# Side-chain swaps in an antibody Fv against a helix-turn-helix protein

The binder, an antibody Fv, covers a surface of its helix-turn-helix target in which helices expose hydrophobic side chains among polar ones, next to a loop carrying both acidic and basic residues. The heavy chain lies mainly over the helices, and the light chain follows the loop. All structures and binding outcomes here are computed, not measured.

Target sequence: MFPNLKAEMARRNISIKEISNVLGVSEKTVRNYLNGRSKISWFDVIKIQNSFFPELKVGYLFDINLKDHSFNN

Starting design: VH: QVQLVQSGAEVKKPGSSVKVSCKASGGFSNADQISWVRQAPGQGLEYLGWILTVIGRTKYNEKFKGRVTITADKSTSTAYMELSSLRSEDTAVYYCARRVLDPKTLNFKLYWGQGTMVTVSS VL: DVVMTQSPLSLPVTLGQPASISCRSSQSLTGEYYPPMLYWFQQRPGQSPRRLIYKVSNRDSGVPDRFSGSGSGTDFTLKISRVEAEDVGVYYCMQALQHPYTFGQGTKLEIK

Here is the predicted structure of the unmutated complex.
Amino acid sequence: MFPNLKAEMARRNISIKEISNVLGVSEKTVRNYLNGRSKISWFDVIKIQNSFFPELKVGYLFDINLKDHSFNN
Amino acid sequence: QVQLVQSGAEVKKPGSSVKVSCKASGGFSNADQISWVRQAPGQGLEYLGWILTVIGRTKYNEKFKGRVTITADKSTSTAYMELSSLRSEDTAVYYCARRVLDPKTLNFKLYWGQGTMVTVSS
Amino acid sequence: DVVMTQSPLSLPVTLGQPASISCRSSQSLTGEYYPPMLYWFQQRPGQSPRRLIYKVSNRDSGVPDRFSGSGSGTDFTLKISRVEAEDVGVYYCMQALQHPYTFGQGTKLEIK
């Protein structure tokens, strides 16, 4: 889930640990957001975007590629 | 609301270092960013860099390559900017600015310190 | 570095009259995946800077509605519909699309 976010994290070498520290949650919780097991709040979306990607649109970062998501079904 | 308090004015000799502090009232939140900006007398604003205070990730203006270091101490809610190898052209007021997400409104607020005059003279 | 060029550098205005400040960037601040990261700051005499406008046209909290921002691409404008005495100071535009973030030279607004 969130392929653009994962790509930008990789490009900038931003770890799940860094995301978890900014959100104040466990790394497992962050992994669950990224794999779609847990819903991410709008507040947490804004924290991630503001902290790591202030120049990128939220809609780009958290775009769900339905084709990739459908492959997982 | 008291937001940011910076350390007092400093007079320095060329070749020395200065470290300016910026204390955030109410502590750092997880997503706080502190930026540093300077203003030479009678001149415009110049960006130095920023820090994400909780995780320590930084970004610097490469003009100051190797001379500027920005740090934060979460336990004291204080950010620091250190400038080394001082020159007379580094004489300026140094400002910190804090970007904070207001969870109530979901808007980002920007707060400024009062500024710290650093004078570099022989 | 992205160069930000303001005009005019000195702006004497009669109280109650409109004022307009231009800011031009050396490259486009507009892109498909990037919002325009163009900001306006006010610095009153003897004070720290204060953000007025973020992302081209959004007024910061507590900024009077006589201040407005507009523009796209490389050309941006700050307007004051009716200048008041408290508006005296220096105005800066800033881009935050590319590192390092860069400011314009400043526009000194004064009452004539």

Numbering runs sequentially along each chain and follows no antibody scheme. In the starting design, heavy-chain CDR-H1 and CDR-H2 meet a region that includes target E18, N21, V22, S51 and F52, while CDR-H3 covers target F43, I46 and N50. Light-chain CDR-L1 runs along target P54 to K57 and reaches target Y60. Each candidate is made from the best design so far and compared with it.

## Heavy-chain L101F

Relative to the starting design, heavy-chain L101F is predicted to make the Fv a poorer binder. The original CDR-H3 leucine rests against target F43 and I46. Phenylalanine is also hydrophobic, though larger and flatter, but the candidate cannot be placed reliably on the target, so no contacts explain the loss. The swap is dropped.

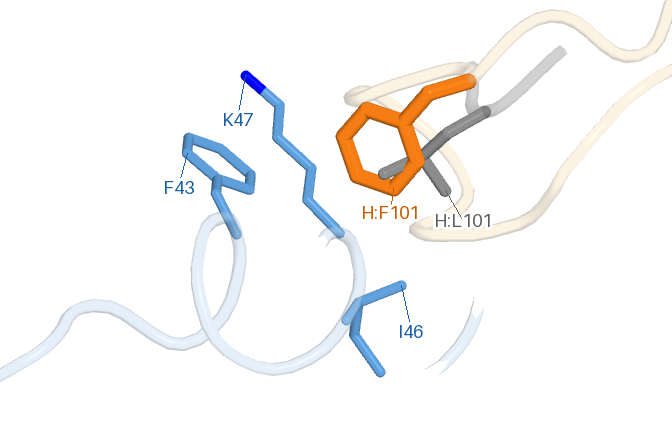
Heavy-chain L101F, with the old side chain in gray, the new one in orange, and target F43, I46 and K47 in blue. Dashes in these pictures mark polar contacts in a single prediction; the description keeps to bonds found in a majority of the models.

## Heavy-chain L101R + light-chain E32D

In the heavy-chain L101R + light-chain E32D variant, predicted recognition of the target is poorer. Arginine brings a charge to the position facing hydrophobic target F43 and I46, while aspartate shortens a CDR-L1 side chain that only grazes target K57. The new charge is a plausible cost, but the swaps are not separated and the binding geometry is uncertain. Neither is kept.

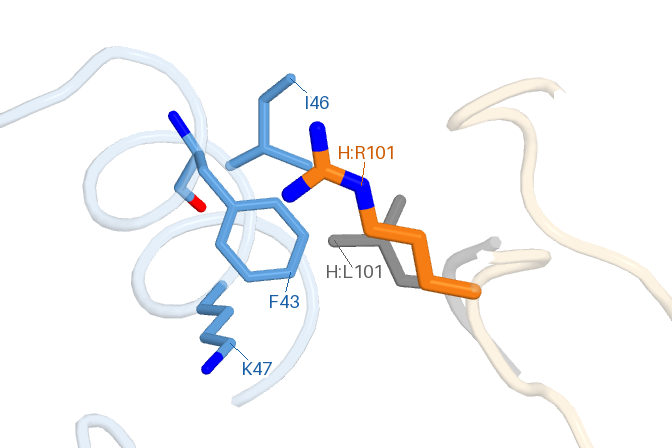
Heavy-chain L101R, overlaid on the earlier design's pose, beside target F43, I46 and K47.

## Heavy-chain N30T

Computed affinity following heavy-chain N30T turns out lower. The CDR-H1 asparagine hydrogen-bonds to the backbone of target N21 and leans on target V22. Threonine branches close to the backbone and may fit this loop less well, although its contacts cannot be assigned with confidence. Asparagine stays.

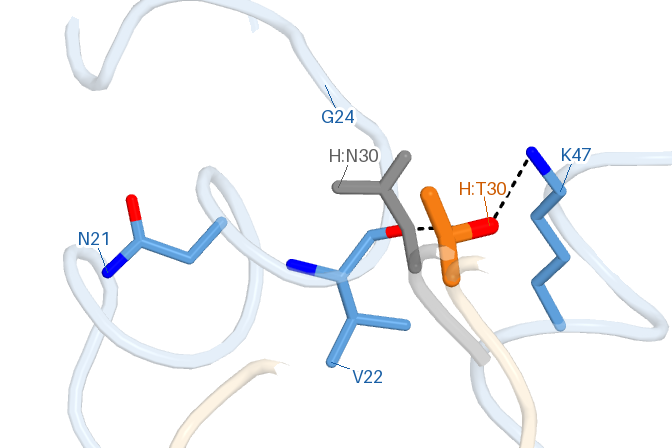
Heavy-chain N30T near target N21, V22, G24 and K47.

## Heavy-chain I55L

Carrying heavy-chain I55L, the Fv is expected to bind more weakly than the starting design. The CDR-H2 isoleucine nestles among target E18, N21, V22 and F52, whereas the leucine candidate has no dependable placement. Because these residues are isomers, the result suggests that branching matters here beyond hydrophobicity alone. Isoleucine is retained.

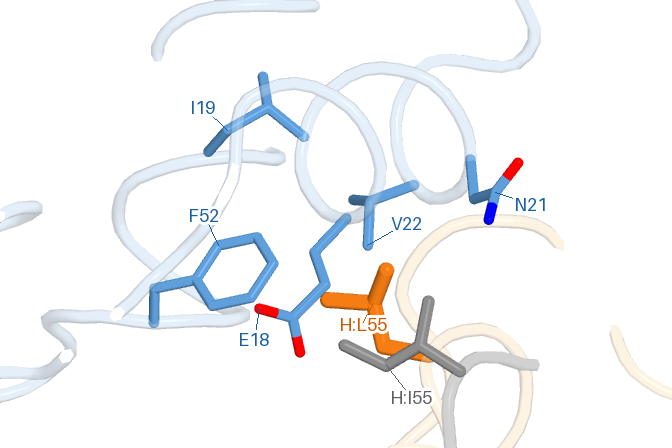
Heavy-chain I55L, overlaid on the earlier design's pose, among target E18, I19, N21, V22 and F52.

## Heavy-chain Q33P + L52I

The binder with heavy-chain Q33P + L52I is a comparable predicted hit to the starting design. In CDR-H1, proline brushes target N50, where glutamine has no steady contact. In CDR-H2, isoleucine covers target S51 and F52 just as leucine does. The backbone of heavy-chain A31 gains a hydrogen bond to target S51, and heavy-chain V54 meets target V22, but these additions bring no clear advantage. The starting design remains the best so far.

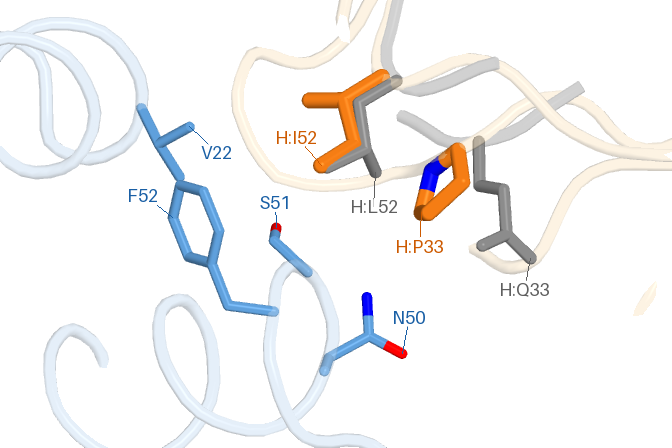
Heavy-chain Q33P + L52I with target V22, N50, S51 and F52.

## Heavy-chain L106D

Relative to the best design so far, heavy-chain L106D yields a poorer predicted binder. This CDR-H3 leucine lies on target F43 and I46, and with aspartate the arrangement of the complex is unresolved. A carboxylate is costly to remove from water and probably finds little compensation on that nonpolar patch. The swap is discarded.

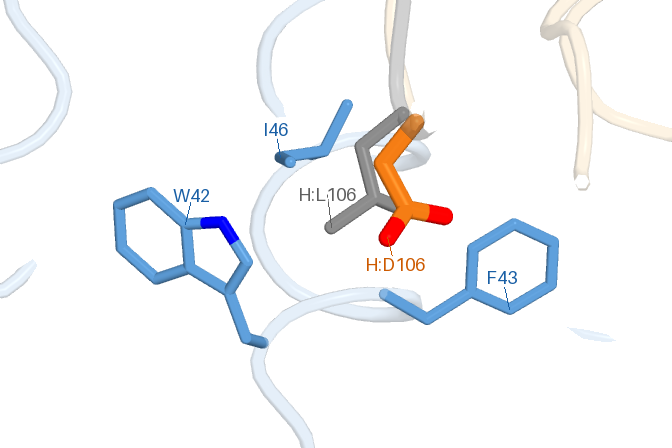
Heavy-chain L106D, overlaid on the earlier design's pose, near target W42, F43 and I46.

## Heavy-chain N30T + F108Y

In the heavy-chain N30T + F108Y variant, modelled recognition is poorer. Threonine again replaces the asparagine that contacts target N21 and V22, and tyrosine adds a hydroxyl to the CDR-H3 ring lying against target I46 and N50. Neither new side chain can be located reliably. Since heavy-chain N30T is unfavorable alone, the result says little about tyrosine. Both are set aside.

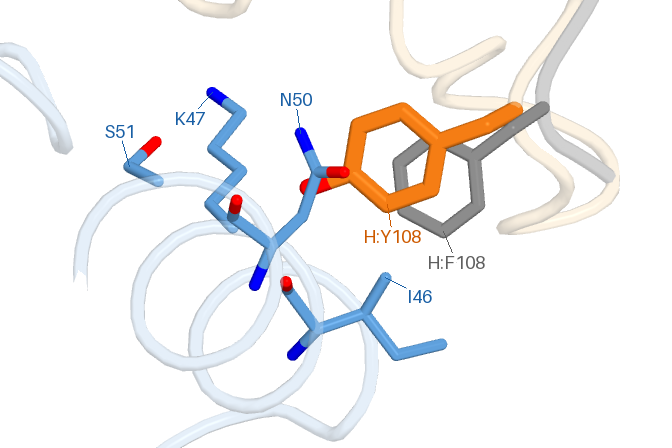
Heavy-chain F108Y, overlaid on the earlier design's pose, beside target I46, K47, N50 and S51.

## Light-chain P35E

Predicted affinity following light-chain P35E turns out much higher. The CDR-L1 proline only skims target E55, L56 and K57. Glutamate settles against target E55 and K57 and forms a backbone-to-backbone hydrogen bond with target E55. Proline lacks an amide hydrogen and restricts the main chain, so the gain may owe as much to its removal as to the acid placed near a lysine.

Elsewhere, heavy-chain R57 reaches target F52, heavy-chain R99 adds a hydrogen bond to the backbone of target N50, and heavy-chain L101 trades target I46 for K47. This candidate becomes the best design so far.

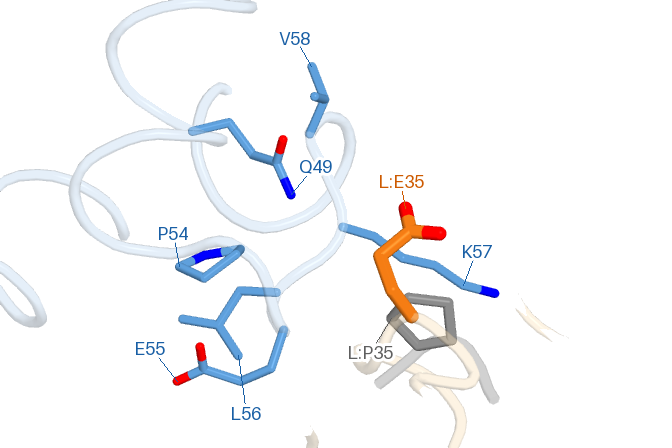
Light-chain P35E alongside target Q49 and P54 through V58.

## Heavy-chain P103N + F108Y

Carrying heavy-chain P103N + F108Y, the Fv is expected to bind about as well as the best design so far. Asparagine makes only glancing contact with target F43, on which proline rests, and tyrosine keeps phenylalanine's contact with target N50 but not I46. This thinner CDR-H3 packing appears tolerated, but the pair is not carried forward.

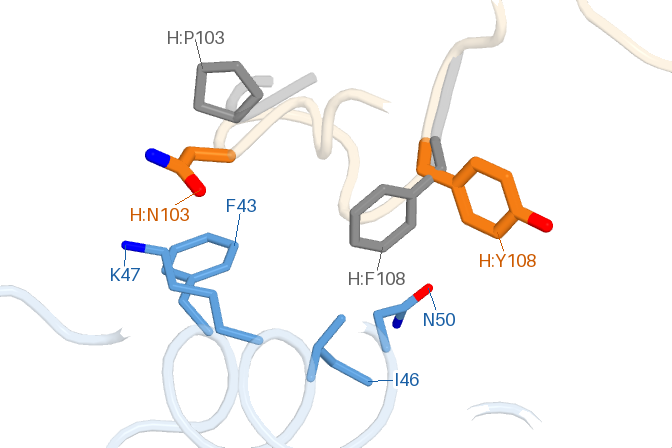
Heavy-chain P103N + F108Y with target F43, I46, K47 and N50.

## Heavy-chain L101F, revisited

The binder with heavy-chain L101F is now a comparable predicted hit to the best design so far. Leucine touches target F43 and K47, whereas phenylalanine touches target I46 and K47, and heavy-chain A31 loses target K47. The same swap is unfavorable in the starting design, so light-chain P35E may anchor the complex enough to accommodate the ring. The swap is not adopted.

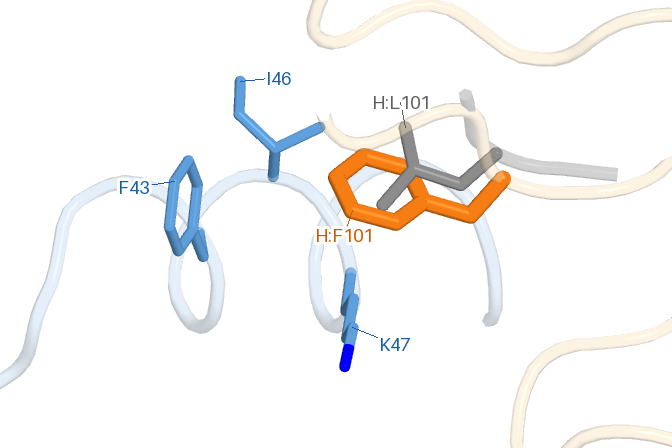
Heavy-chain L101F beside target F43, I46 and K47.

## Light-chain E32K

Relative to the best design so far, light-chain E32K gives an equivalent predicted binder. Glutamate and lysine both merely graze target K57, which suggests that charge matters little at this peripheral CDR-L1 position. Heavy-chain A31 again parts from target K47 without evident cost. Glutamate stays.

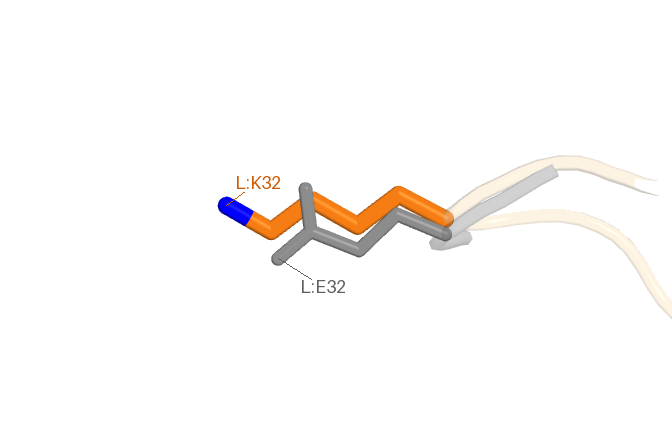
Light-chain E32K, with no target residue close enough to be drawn.

## Heavy-chain F108L + light-chain Y33Q

In the heavy-chain F108L + light-chain Y33Q variant, computed recognition is intact. The smaller leucine keeps target N50 but gives up target I46, which heavy-chain L101 picks up, and heavy-chain A31 loses target K47. Glutamine preserves both tyrosine's contact with target Y60 and its main-chain hydrogen bond to the backbone of target K57. Such a bond requires no aromatic ring, which may explain the tolerance. Neither swap is kept.

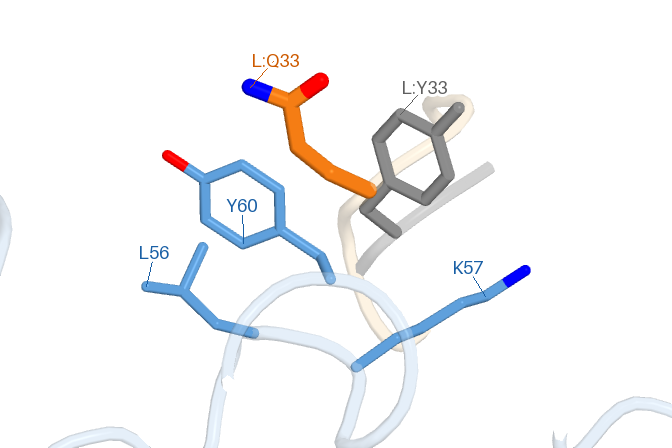
Light-chain Y33Q near target L56, K57 and Y60.

## Heavy-chain L106F + light-chain E32R

Modelled affinity following heavy-chain L106F + light-chain E32R is essentially unchanged. Phenylalanine retains leucine's contact with target F43 and extends to target W42, while arginine, like glutamate, scarcely reaches target K57. The contact between heavy-chain A31 and target K47 lapses. Wider aromatic coverage brings no net benefit in this pairing, and the best design so far stands.

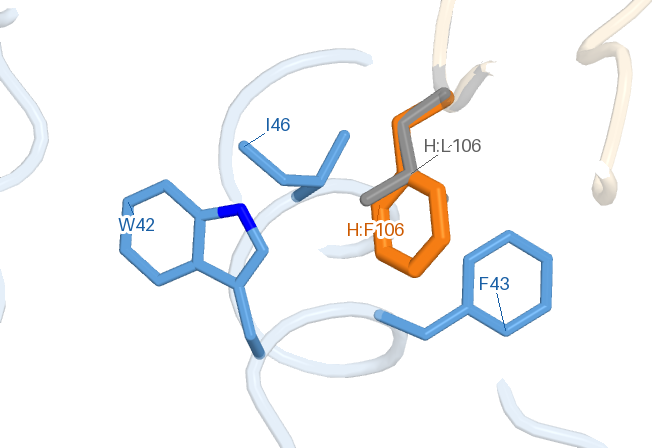
Heavy-chain L106F beside target W42, F43 and I46.

## Heavy-chain L52I + R99K

Carrying heavy-chain L52I + R99K, the Fv is predicted to bind more strongly than the best design so far. Isoleucine keeps leucine's place on target S51 and F52, and heavy-chain V54 gains target V22, as in the earlier candidate with this isoleucine. In CDR-H3, lysine retains arginine's hydrogen bond to the side chain of target N50 but loses the one to its backbone. Closer seating of CDR-H2 is a possible cause, though neither swap is tested alone. Both are carried forward.

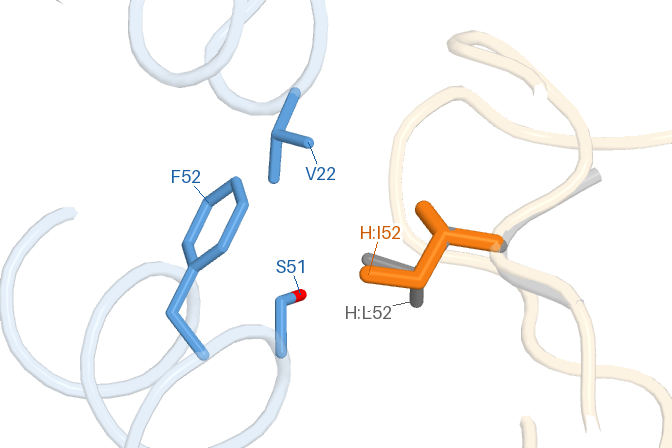
Heavy-chain L52I with target V22, S51 and F52.

## Heavy-chain L101F + L106P

The binder with heavy-chain L101F + L106P is a stronger predicted hit than the best design so far. Phenylalanine adds target I46 to leucine's contacts with target F43 and K47, while proline covers target F43 and I46 like the leucine it replaces. Heavy-chain F108 also gains target K47, and heavy-chain V54 gains target N21. Proline may stiffen CDR-H3 in a shape that suits the ring, but the background has also changed since the phenylalanine was last tried, so credit cannot be divided. Both swaps are kept.

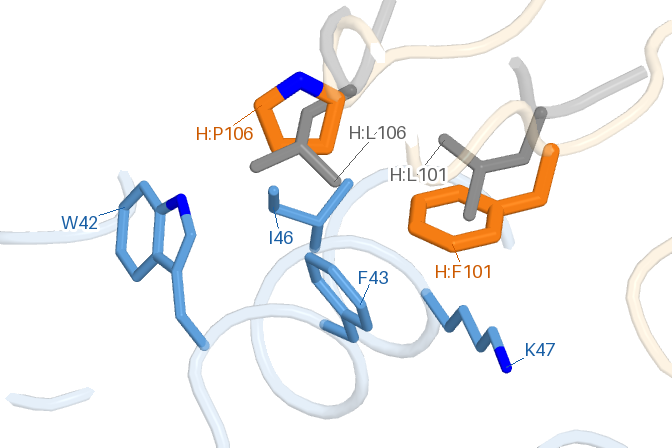
Heavy-chain L101F + L106P with target W42, F43, I46 and K47.

## Heavy-chain N30L + light-chain G31E

Relative to the best design so far, heavy-chain N30L + light-chain G31E makes an equivalent modelled binder. Leucine forfeits asparagine's hydrogen bond to target N21 and only brushes target N21 through G24, and heavy-chain V54 also loses target N21. In CDR-L1, glutamate makes no lasting contact, where glycine just reaches target K57. The hydrogen bond thus seems dispensable in this setting. Neither swap is adopted.

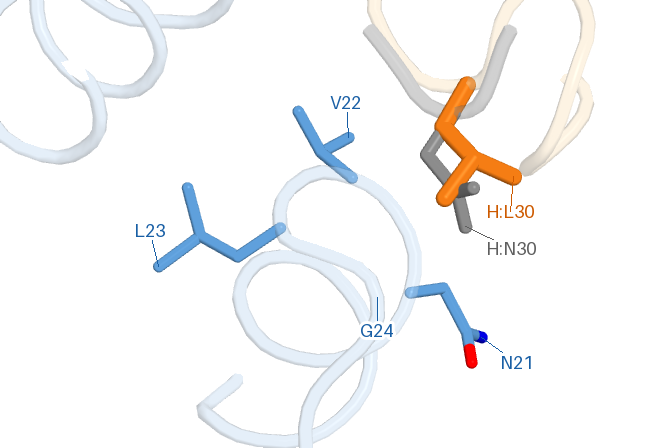
Heavy-chain N30L alongside target N21, V22, L23 and G24.

## Heavy-chain I52L + F101L

In the heavy-chain I52L + F101L variant, predicted recognition is poorer. The restored CDR-H2 leucine still lies on target S51 and F52, but heavy-chain V54 separates from target N21 and V22, and heavy-chain N30 loses its hydrogen bond to target N21. The restored CDR-H3 leucine holds target F43 and K47 but misses I46. Looser packing in either region could account for the decline, and both reversions are dropped.

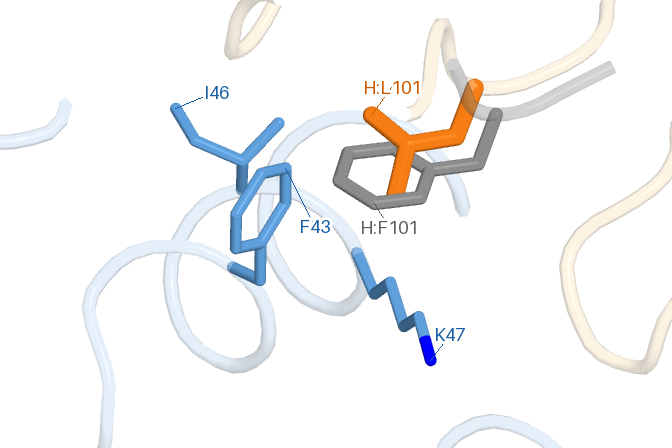
Heavy-chain F101L beside target F43, I46 and K47.

## The final design

The overall best design carries light-chain P35E and heavy-chain L52I + R99K + L101F + L106P. It is predicted to bind far better than the starting design, and its interface is modelled with confidence.

Final sequence: VH: QVQLVQSGAEVKKPGSSVKVSCKASGGFSNADQISWVRQAPGQGLEYLGWIITVIGRTKYNEKFKGRVTITADKSTSTAYMELSSLRSEDTAVYYCARKVFDPKTPNFKLYWGQGTMVTVSS VL: DVVMTQSPLSLPVTLGQPASISCRSSQSLTGEYYEPMLYWFQQRPGQSPRRLIYKVSNRDSGVPDRFSGSGSGTDFTLKISRVEAEDVGVYYCMQALQHPYTFGQGTKLEIK

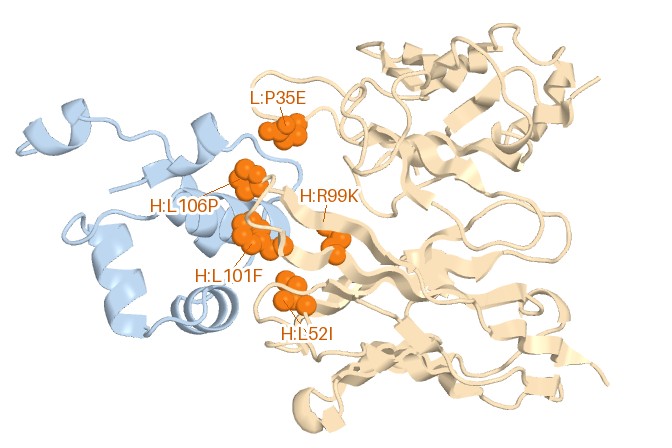
The whole final complex, with the target in pale blue, the binder in pale orange, and side chains that differ from the start as orange spheres.

## What this target wants from a binder

The predictions most clearly favor a CDR-L1 that pairs its backbone with the target loop, through light-chain position 35 at target E55 and light-chain position 33 at target K57. Glutamate is much preferred to proline at the former, whereas charge at light-chain position 32 appears unimportant.

Over target F43, I46 and K47, they favor a nonpolar CDR-H3 face, with heavy-chain F101 and P106 together, supported by the more tolerant heavy-chain P103 and F108. Around target V22 and F52, they favor the β-branched heavy-chain I52, V54 and I55, although the benefit of I52 is seen only alongside heavy-chain K99, a hydrogen-bond donor to target N50. Heavy-chain R57 supplies a salt bridge to target E18, but its importance is untested.

The predictions argue against aspartate at heavy-chain position 106, leucine at heavy-chain position 55, threonine at heavy-chain position 30 and, less certainly, arginine at heavy-chain position 101. These cautions all come from the starting background, and heavy-chain L101F shows that a swap's predicted effect can change when another part of the interface does.